Student: The target is a BAH domain-containing protein from Pentapetalae.

Target sequence: MAKPKAPRRTLDSYTVKHINKTIRAGDCVLMRPSDQSKPSYVAKIDRIEADGRGANVKVHVRWYYRPEESIGGRRQFHGSKEVFLSDHFDVQSADTIEGKCTVHTFKSYTKLDAVGNEDFFCRFEYNSSTGAFDPDRVAVYVLQVRDALQP

Starting binder: NEDLEEFFKDFSLEELDKGLDEFQEFAAEIIKENGPKIKESYLEELQDIENAFYAAFFKKLDEKQAEAQ

A model of the two together, with the target as the first chain:
């Protein structure tokens, strides 16, 4: 019978050594792409876990998709720094994190005086299986009609 | 759309932002007033106009941000 291992535990924070940056749940991060010719992946950290010794650190993430990564592809009405918050969750080694980034609201992003490589914005959630967006602008118009008809 | 792009080409960021807000309010009012009679094709036309606003807006925003770099 193999020795039982100590349960993995959730960390409140973790300092990623190779970038000397501290991450927490709720932070957005840039992650190493599978193909060096591609831009870094963008993710939101849901939680950070480690083994009982505080080693083998992994991040549970929710992926942002760039428009090019979506089923519909990039369109003219997408911003160059726009990303979509997907329903695609994953677990990655913290060692794949290349840096921290900020995913702004649309209005906050448009008010920035200077935009760095680490600045993005998000307007939509994205279903990675169907290619659907939330809000769907047609559905929003239908909901406005429904709300207007309520007594 | 090339016709809508031409229409917006001389608009400033402020004019596009304001125009987008005004268009969204206009669309909501039309939807409220016409409710169950609105054709899906008309809703798609409203979406096309909104997309044209955003396309023009992001083009101007990229230009502004490039100048600030």
């Amino acid at each position: 019978m193999a020795k039982p291992k100590a349960p993995r535990r959730t960390l409140d924070s973790y300092t990623v050594k190779h970038i000397n940056k501290t991450i927490r749940a709720g932070d957005c991060v840039l992650m190493r792409p599978s193909d060096q010719s591609k831009p870094s992946y963008v993710a939101k950290i849901d939680r950070i876990e480690a083994d009982g010794r505080g080693a083998n650190v992994k991040v549970h993430v929710r992926w942002y998709y760039r428009p090019e990564e979506s089923i519909g592809g990039r369109r003219q009405f997408h911003g160059s720094k726009e990303v979509f918050l997907s329903d695609h969750f994953d677990v990655q080694s913290a060692d794949t994190i290349e840096g921290k980034c900020t995913v702004h609201t649309f209005k906050s992003y448009t008010k920035l005086d200077a935009v760095g490589n680490e600045d993005f914005f998000c307007r939509f959630e994205y279903n990675s299986s169907t290619g659907a967006f939330d809000p769907d602008r047609v559905a929003v118009y239908v909901l406005q009609v429904r709300d207007a008809l309520q007594p | 759309n090339e016709d809508l792009e031409e229409f917006f080409k001389d608009f400033s960021l402020e004019e596009l932002d304001k125009g987008l807000d005004e268009f969204q309010e206009f669309a909501a009012e039309i939807i409220k007033e016409n409710g169950p009679k609105i054709k899906e094709s008309y809703l798609e036309e409203l979406q096309d106009i909104e997309n044209a606003f955003y396309a023009a807006f992001f083009k101007k925003l990229d230009e502004k941000q490039a100048e600030a770099q």

Tutor: All structures and binding effects here are model predictions, so experiments might show something different.

Student: Binder D21 grazes target K107, E50 forms a salt bridge with R137, Y54 touches F77 and F106, and F57 touches F106 and T110. Does the binder attach better after D21F+E50V+Y54W+F57D?

Tutor: No, it is predicted to attach far less well, with no reliable pose. Losing a salt bridge and putting a charge against target F106 could both contribute.

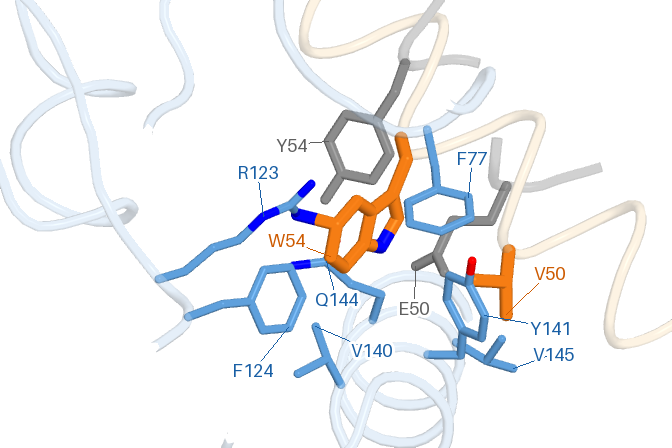
Y54W and E50V near target F77, R123 and Y141, with old side chains gray, new ones orange and target residues blue. The close-ups each come from a single predicted structure, whose polar contacts are dashed; the discussion ignores those that don't recur across predictions.

Student: Binder L43 touches target Y141 and V142, while F58 nestles among F77, H78, G79, F106, F121 and R123. What does L43V+F58D do to the complex?

Tutor: It greatly weakens the modelled complex, leaving no dependable placement. Aspartate probably pays heavily for shedding water in that aromatic pocket.

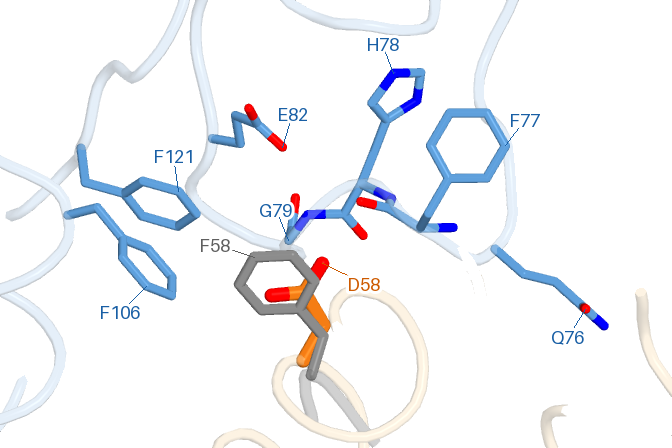
F58D overlaid on the parent's pose, near target F77, F106 and F121.

Student: Binder F58 fills that pocket, and K64 has no lasting target contact. Does F58E+K64V retain less affinity than the parent?

Tutor: Yes, far less is predicted, and the pose is uncertain. Glutamate is longer than aspartate but likely brings the same burial problem.

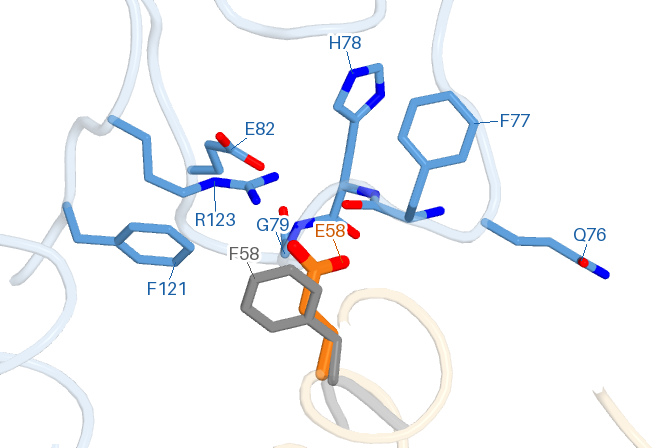
F58E overlaid on the parent's pose, near target F77, E82 and F121.

Student: Binder A27 touches target Y141, L61 touches Y109, and D62 hydrogen-bonds to S80. How does A27L+L61Y+D62I change binding?

Tutor: It sharply erodes predicted binding, with no trustworthy pose. Isoleucine's side chain cannot hydrogen-bond, and the other two may crowd their sites.

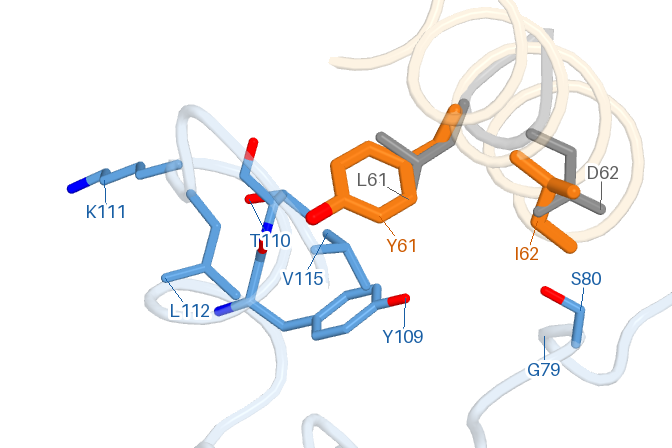
L61Y and D62I overlaid on the parent's pose, near target S80 and Y109.

Student: Binder K37, in a loop, has no stable target partner, and L61 rests against target Y109. Does K37E+L61F attach better?

Tutor: Yes, far better in the prediction, and it becomes the parent. Binder F61 reaches target Y109, T110 and V115, while E37 stays unengaged. Binder Q65 shifts its hydrogen bond from target Y109 to the V115 backbone. The larger, flat ring probably fills this patch better, though neither mutation is tested alone.

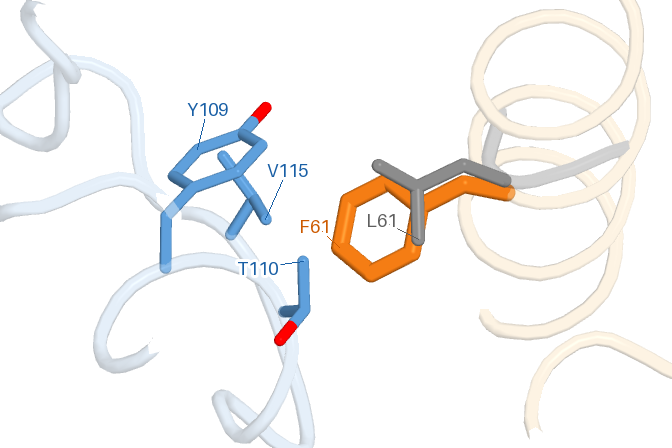
L61F beside target Y109, T110 and V115.

Student: Binder I31 leans on target Y141, and F58 occupies its pocket. What does I31D+F58H do to the complex?

Tutor: It is predicted to weaken it greatly, and no clear pose emerges. Both hydrophobic contacts become more polar, which probably suits neither site.

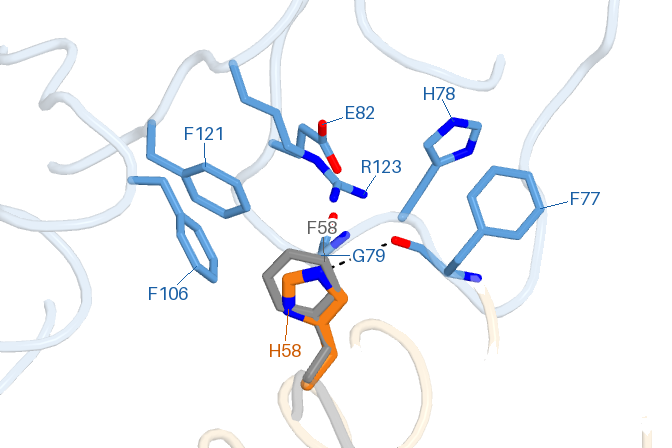
F58H near target F77, F106 and F121.

Student: Binder D17 pairs with target K107, F58 sits in the pocket, and Q65 hydrogen-bonds to the target backbone at D113 and V115. Does D17T+F58N+Q65R retain less affinity?

Tutor: Yes, predicted affinity is lower. T17 touches target T110, and R65 bonds to target S80. N58 bonds to the target's F77 backbone but loses F106, F121 and R123. The new contacts may partly offset an underfilled pocket.

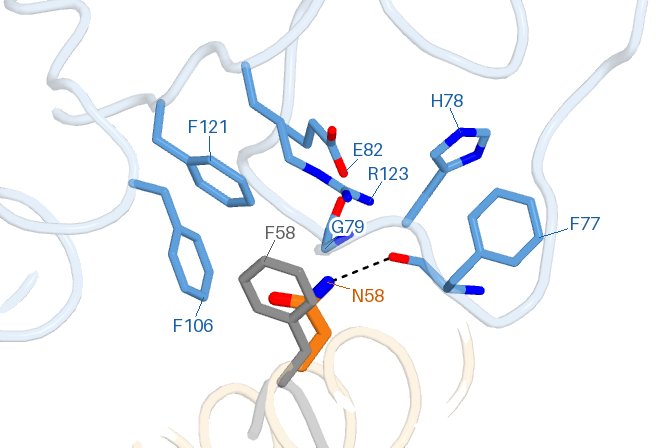
F58N near target F77, H78 and G79.

Student: In the parent, binder D21 pairs with target K107, Y54 touches F77, F106 and R123, and D62 bonds to S80. How does D21Y+Y54L+D62G change binding?

Tutor: It severely erodes computed binding, leaving the placement unresolved. Two polar partners and a contacting ring are removed, and glycine may loosen the third helix.

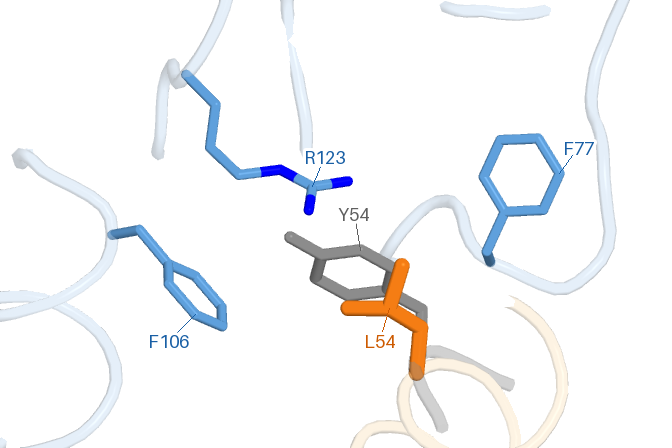
Y54L beside target F77, F106 and R123.

Student: Binder P36, in a loop, brushes target L149, and F58 fills the pocket. Does P36A+F58Y attach better?

Tutor: No, it is expected to attach far less well. Y58 keeps the pocket neighbours and hydrogen-bonds to target R123, but the binder shifts. The contacts don't explain the loss; the added hydroxyl or the altered loop could be responsible.

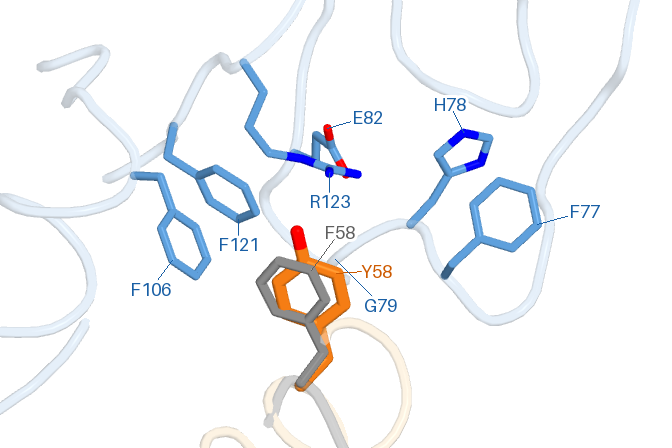
F58Y among target F77, F121 and R123.

Student: Binder D17 forms a salt bridge with target K107, I31 touches Y141, and D62 bonds to S80. What does D17L+I31V+D62E do to the complex?

Tutor: It strengthens the modelled complex and becomes the parent. L17 lies against target F106 and T110, V31 keeps Y141, and E62 bonds to both the side chain and backbone of target S80. Hydrophobic coverage and glutamate's longer reach plausibly outweigh the lost salt bridges to target K107.

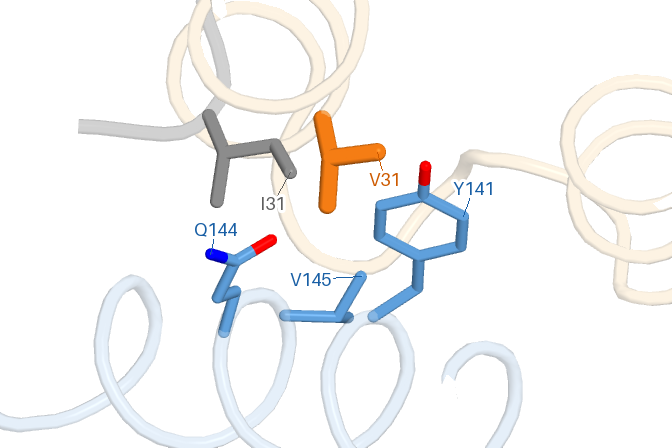
I31V near target Y141, Q144 and V145.

Student: Binder Q47 touches target V138, and F58 remains in the pocket. Does Q47F+F58S retain less affinity?

Tutor: Yes, much less is predicted, without a credible pose. Serine probably leaves most of the pocket empty, though Q47F may also contribute.

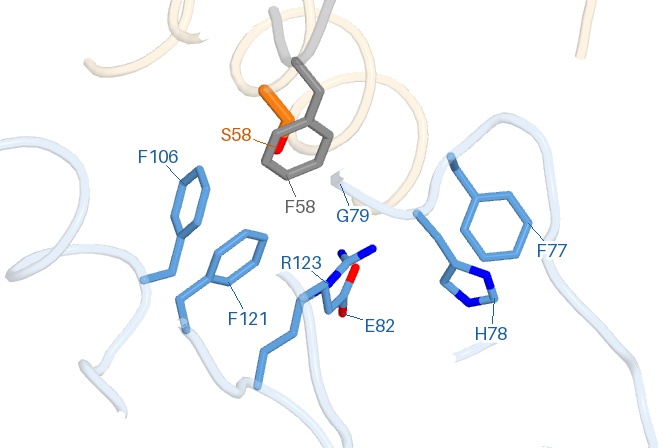
F58S near target F77, F106 and F121.

Student: Binder V31, P36 and N51 touch target Y141, L149 and F77, respectively. How does V31Y+P36Q+N51W change binding?

Tutor: It strongly erodes predicted binding. W51 still meets target F77, but Y31 and Q36 lose the old partners. The binder moves, and its E50 loses the salt bridge to target R137. Added bulk may force that shift.

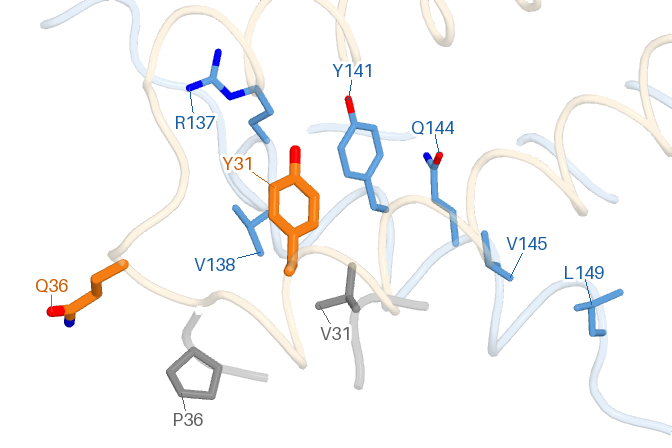
V31Y and P36Q near target R137, Y141 and L149.

Student: Binder L46 touches target Y141, F58 holds the pocket, and Q65 bonds to the target's V115 backbone. Does L46E+F58E+Q65W attach better?

Tutor: No, far less well by prediction, and no pose is convincing. Charges at two hydrophobic contacts are a likely cause.

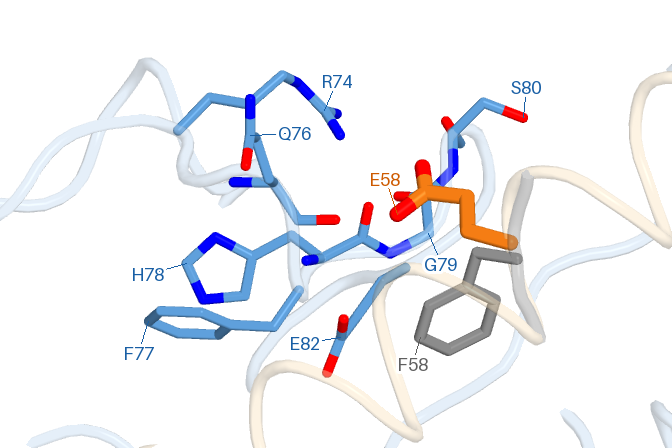
F58E overlaid on the parent's pose, near target F77, H78 and G79.

Student: Binder L17 covers target F106 and T110, while L43 only skims V142. What does L17F+L43V do to the complex?

Tutor: It greatly weakens the predicted complex. Yet F17 keeps both partners and V43 meets target V138, so the contacts offer no clear explanation.

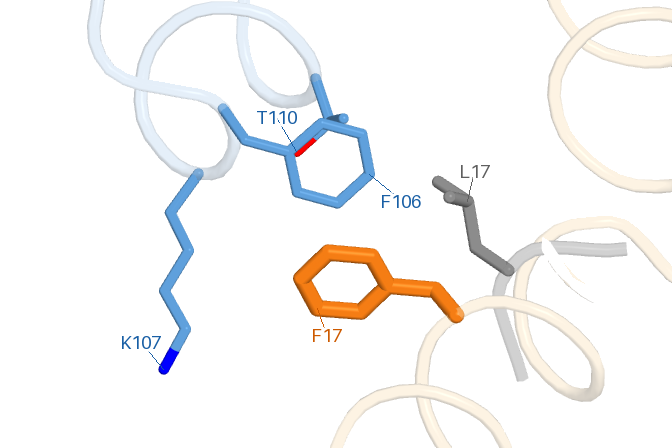
L17F beside target F106, K107 and T110.

Student: Binder L43 skims target V142, E50 pairs with R137, and Y54 and F57 both touch the F106 patch. Does L43S+E50R+Y54L+F57Y retain less affinity?

Tutor: Yes, computed affinity is far lower. The pose shifts, R50 sits near target R123 with the salt bridge gone, and L54 loses target F106. Charge repulsion and reduced packing probably outweigh S43's new bond to the target's V142 backbone.

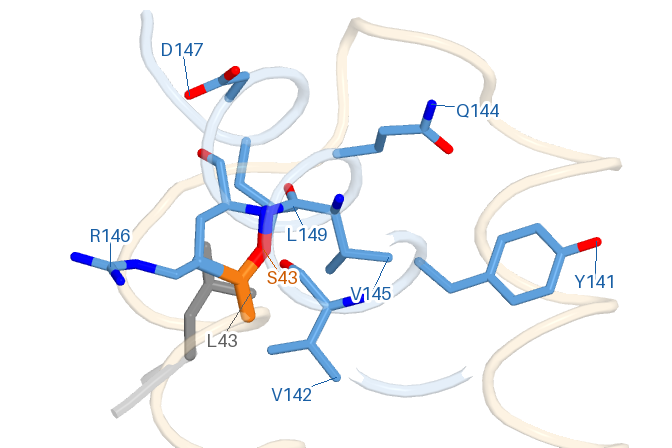
L43S near target Y141, V142 and V145.

Student: Binder Q24 grazes target R137 and P36 touches L149, while A28 and A68 lack steady partners. How does Q24D+A28V+P36G+A68L change binding?

Tutor: It boosts predicted binding, and the mutations are kept. D24 forms a salt bridge with target R137, V28 meets target Q144, V145 and A148, and L68 reaches target A114. G36 only brushes target L149, while binder D21 regains its salt bridge to K107. Matching charges and fuller coverage of the target helix probably help together.

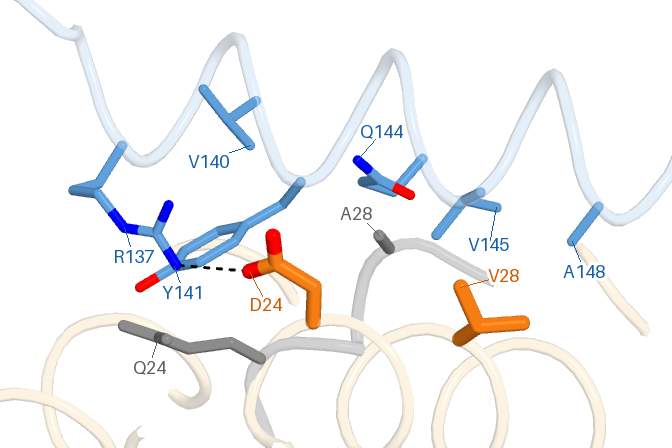
Q24D and A28V near target R137, Q144, V145 and A148, with the old binder overlaid on the new pose.

Student: Which design is best overall?

Tutor: That one, which is predicted to bind far better than the start. It carries D17L+Q24D+A28V+I31V+P36G+K37E+L61F+D62E+A68L.

Its sequence: NEDLEEFFKDFSLEELLKGLDEFDEFAVEIVKENGGEIKESYLEELQDIENAFYAAFFKKFEEKQAELQ

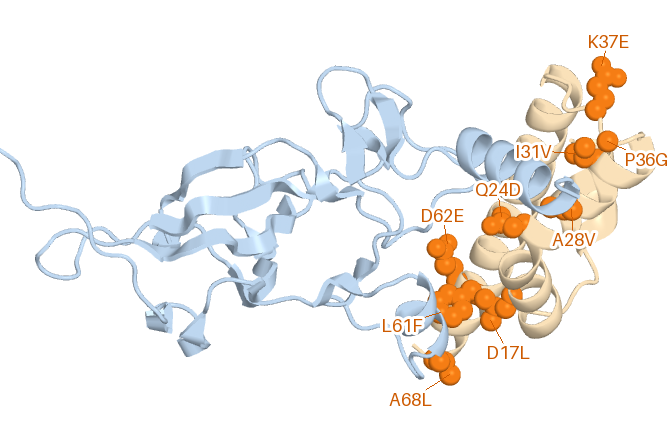
The whole final complex, with the target pale blue, the binder pale orange and side chains that differ from the start as orange spheres.

Student: What does this target want from a binder?

Tutor: The predictions favor an aromatic face on the binder's third helix: F58 in the pocket lined by target F77, F106 and F121, Y54 and F57 around target F106, and F61 against target Y109, T110 and V115. Aliphatic side chains extend that face, with binder L17 on target F106 and T110, L68 on A114, and binder V28, V31, L43 and L46 along the target helix bearing Y141 and V145.

They also favor binder acids at 24 and 50 for target R137, at 21 for K107 and at 62 for S80, plus a hydrogen-bonding glutamine at 65 for the target's V115 backbone.

They disfavor charges at hydrophobic contacts, a positive residue at binder position 50, and replacing F58: every design that does so fares worse, even with tyrosine. Because the mutations come in groups, each single-position preference remains an inference.